The target was a DUF4440 domain-containing protein from Streptococcus: MTDTENIIALQAEIWDNILARNTKRLREIYPQDHLFRHVDGYYQILDEYLSTLASGTFRYYTYEPVKETVTFVDDSHAILHSRAKSDARIYGMHKVWRIDFKLGFKKVGGRWVPANEDEVGL

The starting binder was a nanobody (VHH): ELQLVESGGGLVQAGGSLTVSCAASGRTLSDIWTGWSRQAPGKERELVAVIQINGIIDYADTVKGRFTISRDNAKNTLYLQMNSLKPEDTAMYYCAAFRDIMDPLAYWGQGTQVTVSG

The site combined target helices bearing Trp15, Tyr49 and Glu117, strands bearing Phe58, Tyr60, Trp97 and Phe101, and loops bearing Val39, Asp40 and Tyr91. The nanobody met it with all three complementarity-determining regions (CDRs) and part of its framework. All structures and binding effects described here were computed, and none was measured.

Each variant was compared with the parent sequence, meaning the best design up to that point. Residues are numbered sequentially along each chain, without an antibody numbering scheme. Changed residues always belong to the binder, and the residues they touch to the target.

## Variant 1: I32F/W33T/Q52M

In CDR1, Ile32 lay against Val39, and Trp33 against Trp97 and Ile99, while Gln52 in CDR2 grazed Trp97 and Arg98. Against the parent sequence, I32F/W33T/Q52M lost on predicted affinity and was dropped. Phe32 kept Val39 and Met52 met Trp97, but Thr33 made no lasting contact, and binder Tyr59 lost its backbone hydrogen bond to Lys95. These losses may have contributed, although no single change could be blamed.

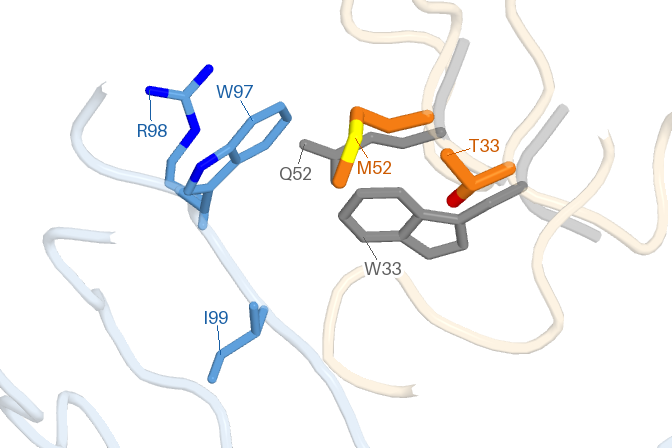
Q52M and W33T beside target Trp97, Arg98 and Ile99, with old side chains gray, new ones orange and target residues blue. Throughout, dashed lines are the polar contacts of just the one model drawn; the text follows the consensus of the predictions, so the two can differ.

## Variant 2: I101L

Ile101 in CDR3 touched Ile90, Trp97 and Ile99 and made a backbone hydrogen bond to Tyr60. I101L did not move predicted binding. Leucine kept these contacts, suggesting that either isomer suited this hydrophobic patch, although binder Tyr59 lost its bond to Lys95.

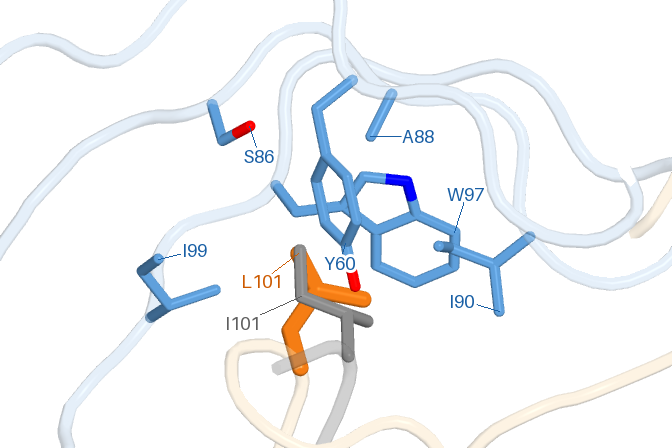
I101L with target Tyr60, Ile90, Trp97 and Ile99.

## Variant 3: M102F

M102F replaced a CDR3 methionine that rested on Trp15 and Phe101. Modelled binding held steady. Phenylalanine retained only Trp15, so an aromatic ring apparently offered no advantage, even among aromatic neighbours.

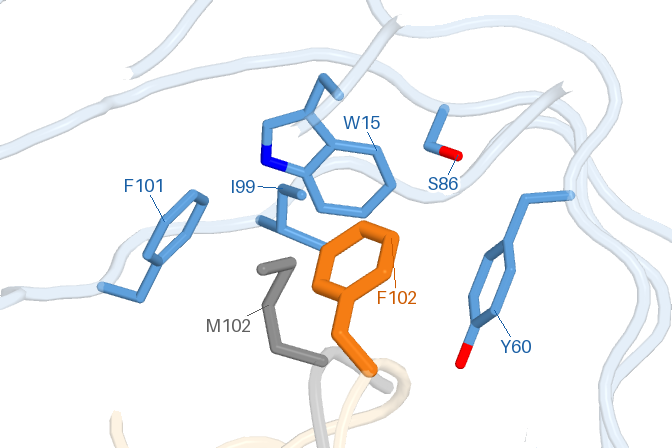
M102F with target Trp15, Tyr60 and Phe101.

## Variant 4: I56S/R99K/M102F

Here M102F was joined by changes to Ile56 in CDR2, which touched Arg98, and Arg99 in CDR3, which contacted His38, Val39, Glu117 and the Arg37 backbone. The computed effect on binding was neutral. Ser56 lost steady contact, and Phe102 again kept only Trp15. Lys99 preserved the hydrogen bond to Arg37 and the salt bridge to Glu117, and the packing it gave up seemed dispensable.

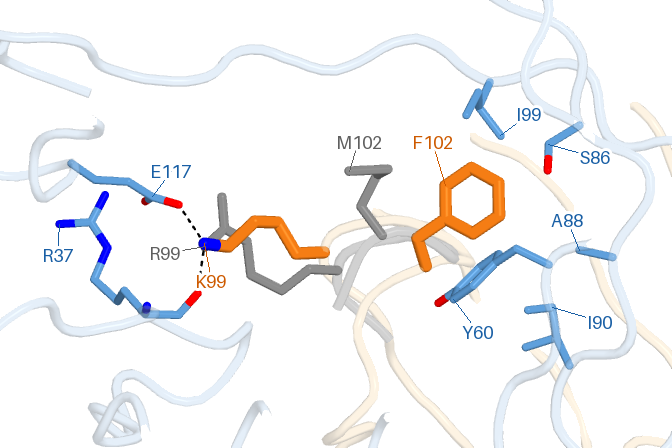
M102F and R99K with target Arg37, Tyr60, Ile99 and Glu117.

## Variant 5: D100Q

The binder's Asp100, in CDR3, only brushed Phe101. With D100Q, the nanobody was expected to bind just as tightly. The longer, uncharged glutamine settled against Phe101, but binder Arg99 now sat near the similarly charged target Arg37, possibly offsetting any benefit.

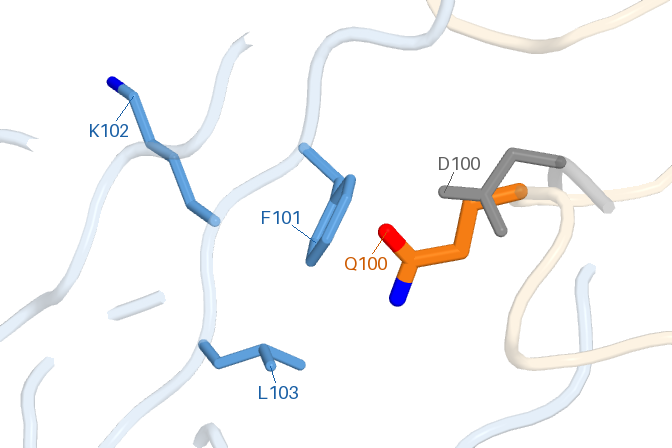
D100Q with target Phe101, Lys102 and Leu103.

## Variant 6: Y107L

Tyr107, at the end of CDR3, leaned on Asp40. The Y107L variant tied with the parent sequence on predicted affinity. Leucine scarcely reached Val39 and Asp40, which suggested that the ring's contact had been worth little.

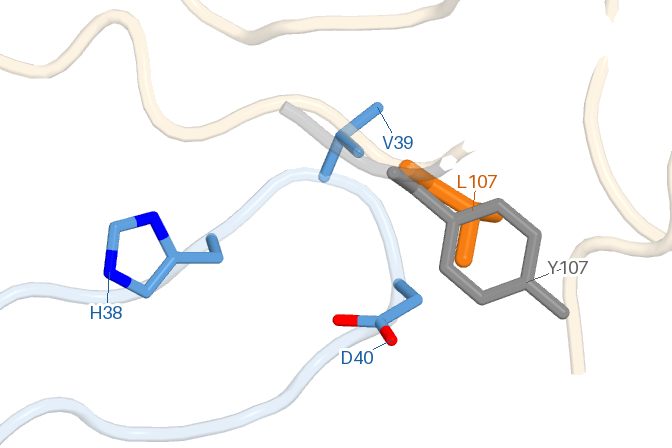
Y107L with target His38, Val39 and Asp40.

## Variant 7: A97V

Ala97, at the base of CDR3, contacted Val39. A97V left computed binding where it was. Valine met the same partner and no other, so its extra bulk appeared to be tolerated without being useful.

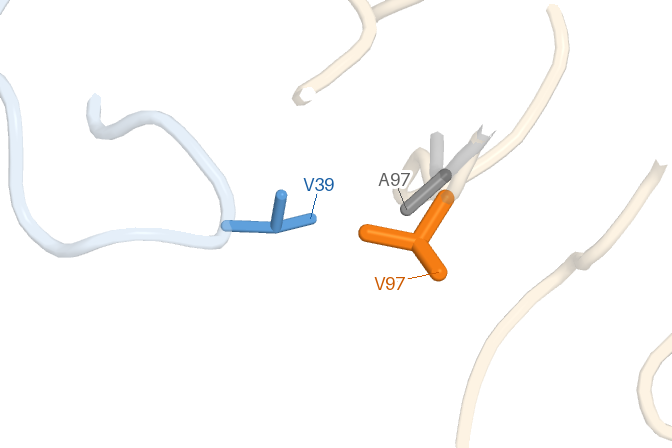
A97V with target Val39.

## Variant 8: F98I

F98I removed a CDR3 ring that made only glancing contact with Val39. Predicted binding stayed level. Isoleucine was equally peripheral, which probably explained the indifference, despite some shifts in other CDR3 contacts.

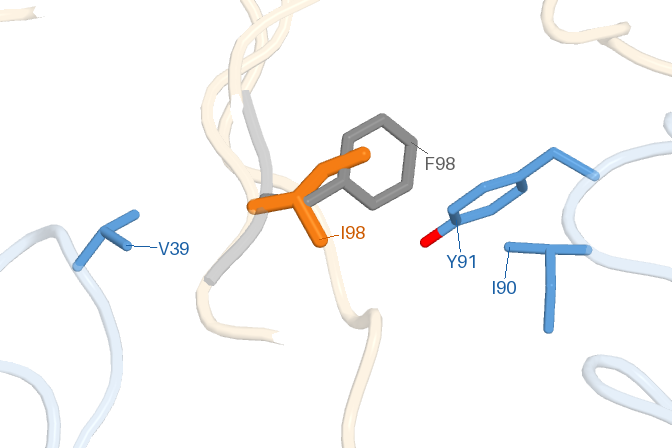
F98I with target Val39, Ile90 and Tyr91.

## Variant 9: I101P

I101P placed proline where isoleucine had touched Ile90, Trp97 and Ile99. Its effect on modelled binding was neutral. Proline kept that packing and the backbone hydrogen bond to Tyr60. Because proline has no amide hydrogen to donate, the bond presumably used its carbonyl oxygen.

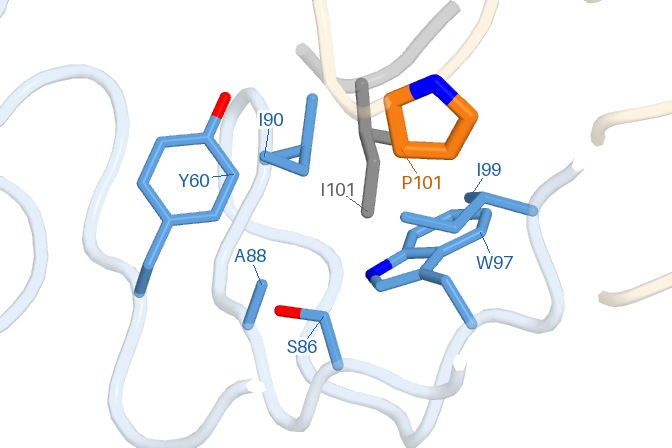
I101P with target Tyr60, Ile90, Trp97 and Ile99.

## Variant 10: R27L/F98W/Y107V

Arg27 in CDR1 hydrogen-bonded to the Val39 backbone, Phe98 grazed Val39, and Tyr107 touched Asp40. With R27L/F98W/Y107V, binding was expected to be as tight as before. Leu27 lost the hydrogen bond, Trp98 remained marginal, and Val107 lay against Val39 and Asp40. Either the bond mattered little or the new packing compensated for it.

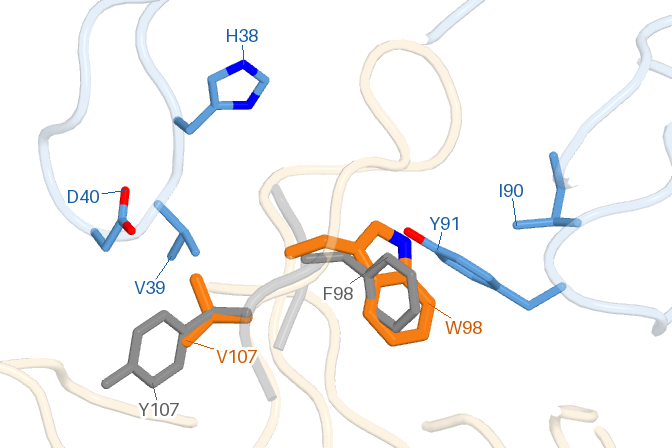
Y107V and F98W with target Val39, Asp40, Ile90 and Tyr91.

## Variant 11: W33S/F98K/M102V

Before these changes, Trp33 touched Trp97 and Ile99, Phe98 skimmed Val39, and Met102 met Trp15 and Phe101. W33S/F98K/M102V matched the parent sequence on predicted affinity. Ser33 had no stable partner, Lys98 hardly reached Ile90, and Val102 kept only Trp15, while binder Leu2 gained a backbone hydrogen bond to Val39 and binder Leu47 reached Trp97. Trp33 thus seemed replaceable in this combination, although gains elsewhere may have hidden a cost.

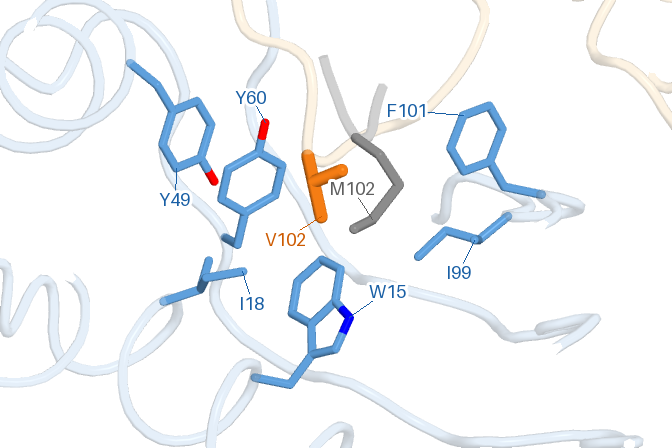
M102V with target Trp15, Ile99 and Phe101.

## Variant 12: R99I

Arg99 paired with Glu117, hydrogen-bonded to the Arg37 backbone and lay along His38 and Val39. R99I made no appreciable difference to predicted binding, and the starting design remained the parent sequence. Isoleucine kept only the packing. The polar bonds may have done little more than repay the cost of removing water from charged groups.

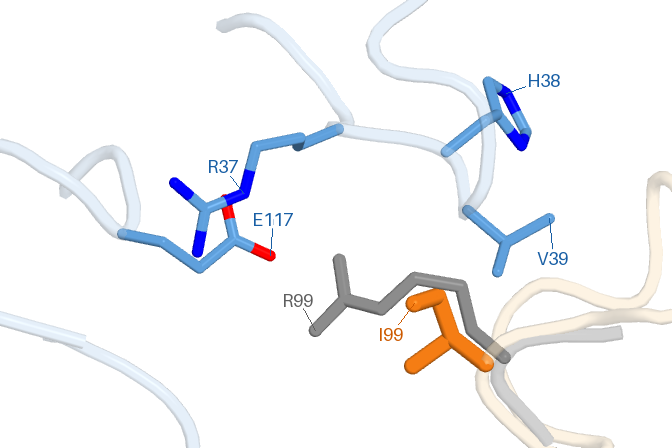
R99I with target Arg37, His38, Val39 and Glu117.

## Variant 13: M102I

M102I altered the CDR3 residue lying against Trp15 and Phe101. Predicted binding improved, and this variant became the parent sequence. Isoleucine had the same partners, so the contacts alone did not explain the gain. A beta-branched side chain, which forks next to the backbone, is less flexible than methionine and may have sacrificed less freedom on binding.

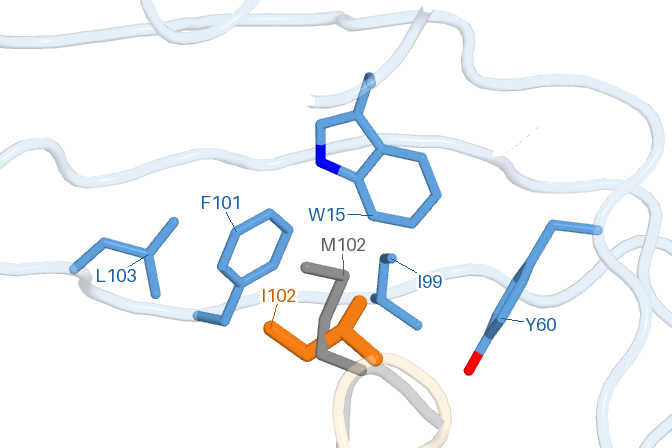
M102I with target Trp15, Ile99 and Phe101.

## Variant 14: P104L

In the new parent sequence, Pro104 of CDR3 touched target Phe58 and Ile90 and made a backbone hydrogen bond to Tyr91. The computed effect of P104L was neutral, and the parent sequence stood. Leucine instead contacted Tyr49, Thr52, Leu53, Phe58 and Tyr60. Its wider hydrophobic reach may have been balanced by the loss of the Ile90 and Tyr91 interactions.

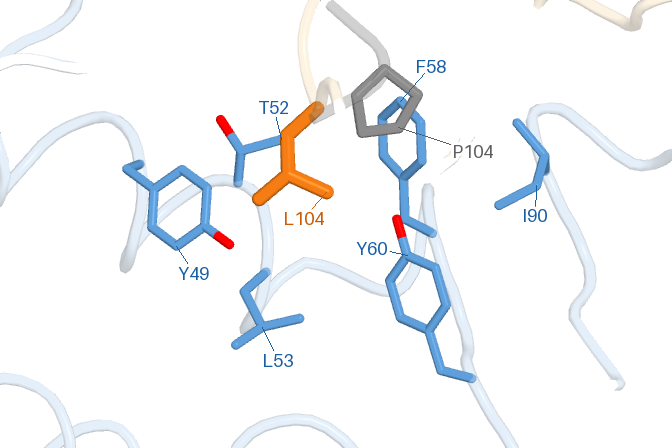
P104L with target Tyr49, Thr52, Leu53, Phe58, Tyr60 and Ile90.

## Variant 15: R27L/D58F/P104L

Arg27 bonded to the Val39 backbone, Asp58 in CDR2 lightly touched Met93, Lys95 and Trp97, and Pro104 contacted target Phe58, Ile90 and Tyr91. With R27L/D58F/P104L, the binder was expected to bind more tightly, and all three changes were carried forward.

Leu27 gave up the hydrogen bond, Leu104 again reached the helix around Thr52, and the binder's new Phe58 lay across Lys95, Val96 and Trp97. Since P104L alone and R27L in an earlier combination had been neutral, D58F was the likeliest contributor, exchanging a poorly engaged charge for a ring suited to nonpolar packing. It was never tested alone, however, and the changes may have cooperated.

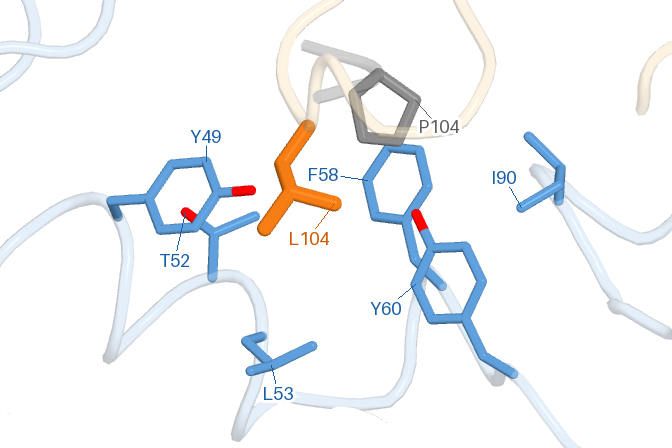
P104L with target Tyr49, Thr52, Leu53, Phe58 and Tyr60.

## Variant 16: I102V

Ile102 now touched Trp15, Ile99 and Phe101, with a backbone hydrogen bond to Tyr49. I102V tied on computed affinity and was not adopted. Valine lost the bond but kept the packing, consistent with beta branching mattering more than one additional carbon.

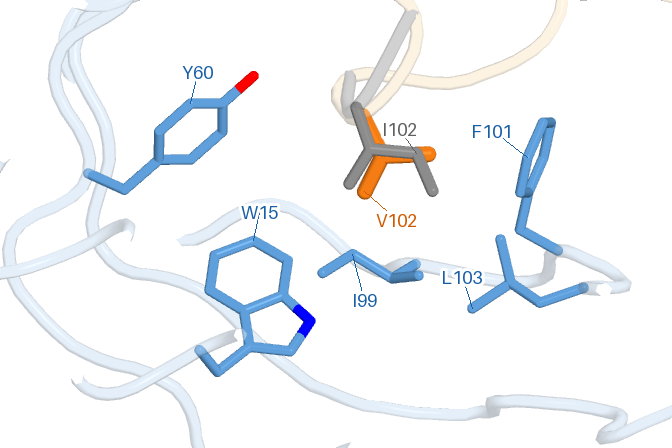
I102V with target Trp15, Ile99 and Phe101.

## Variant 17: A106I

Ala106 in CDR3 rested on Tyr91 and formed a backbone hydrogen bond with it. A106I improved predicted binding and entered the parent sequence. Although that bond was no longer seen, isoleucine spanned target Phe58 and Tyr91, and the binder's framework Arg45 also met Tyr91. The larger side chain probably filled space beside the two rings that alanine had left open.

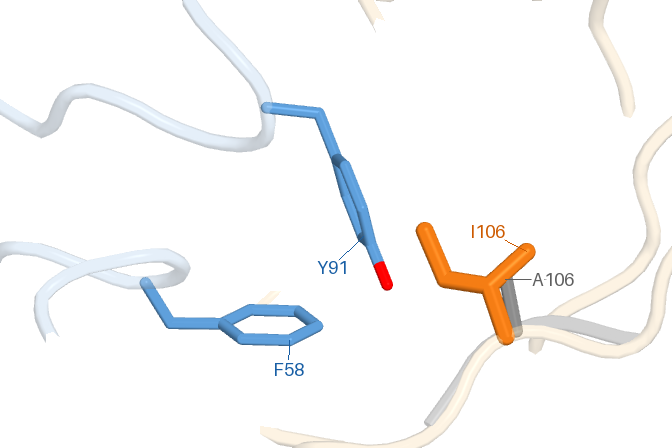
A106I with target Phe58 and Tyr91.

## Variant 18: I102L/I106L/Y107H

Within CDR3, Ile102 contacted Trp15, Ile99 and Phe101, Ile106 contacted target Phe58 and Tyr91, and Tyr107 contacted Asp40. Modelled binding deteriorated with I102L/I106L/Y107H, which was set aside.

Leu102 lost Ile99 but gained Ile18, Tyr60 and a backbone hydrogen bond to Tyr49. Leu106 kept its partners, and His107 added a hydrogen bond to Asp40. Elsewhere, binder Arg45 parted from Tyr91, and binder Leu104 from Tyr60. Moving the branch points at 102 and 106 may have disturbed the fit despite the new bonds, but the individual effects could not be separated.

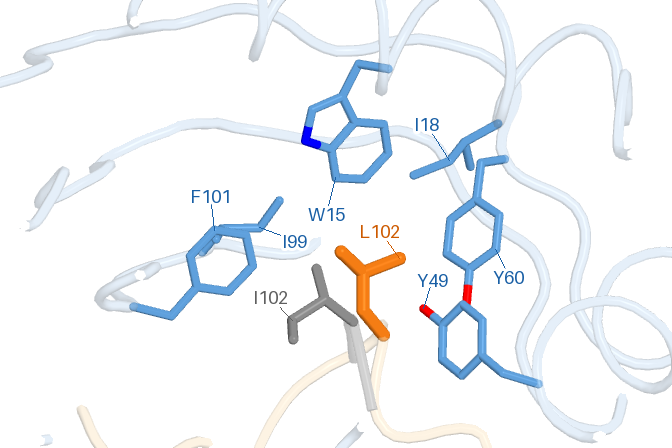
I102L with target Trp15, Ile18, Tyr49, Tyr60, Ile99 and Phe101.

## Variant 19: L105H

Leu105 in CDR3 lay against His38 and Tyr42. The predicted effect of L105H was neutral, and it was not retained. Histidine kept both partners and hydrogen-bonded to Asp40, while binder Leu104 gained a backbone bond to Gln44 and binder Arg99 lost contact with His38. The new bonds may simply have replaced ones made with water.

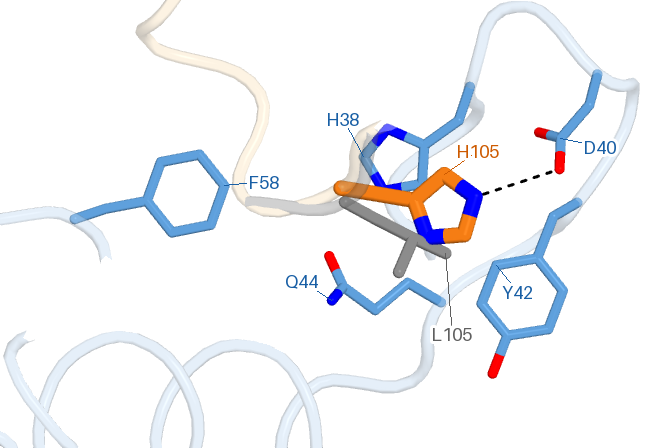
L105H with target His38, Asp40, Tyr42 and Gln44.

## The final design and the target's preferences

The best design overall was variant 17, which carried R27L/D58F/M102I/P104L/A106I. It was predicted to bind far better than the starting nanobody, and its interface was modelled with confidence.

Its sequence was: ELQLVESGGGLVQAGGSLTVSCAASGLTLSDIWTGWSRQAPGKERELVAVIQINGIIFYADTVKGRFTISRDNAKNTLYLQMNSLKPEDTAMYYCAAFRDIIDLLIYWGQGTQVTVSG

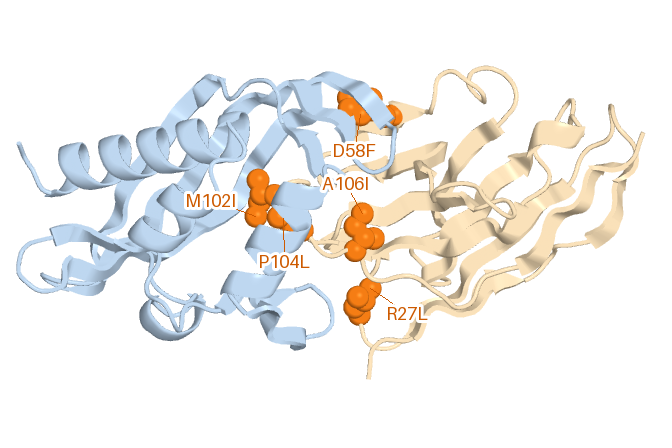
The whole final complex, with the target pale blue, the binder pale orange and side chains that differ from the start shown as orange spheres.

The predictions chiefly favoured well-shaped hydrophobic side chains in CDR3, set against the target's aromatic residues. The clearest cases were isoleucine at binder position 102, facing Trp15, Ile99 and Phe101, where valine served about equally, and isoleucine at 106, facing target Phe58 and Tyr91. Phenylalanine at 58, over the strand from Lys95 to Trp97, and leucine at 104, against the helix from Tyr49 to Leu53, were favoured only as part of a combination. Position 101 accepted isoleucine, leucine or proline, each preserving the bond to Tyr60. In the binder framework, Leu47 and Trp108 on Tyr91 and the salt bridge from Asp61 to Lys95 supported the modelled interface, although they were never varied.

The predictions gave little reason to add bulk at binder positions 97 or 98, to place a ring at 102, or to pursue hydrogen bonds to Asp40. They argued against I32F/W33T/Q52M and I102L/I106L/Y107H as combinations, and against returning to methionine at 102 or alanine at 106. What they favoured most directly for this target was a beta-branched, nonpolar side chain at each of those two positions.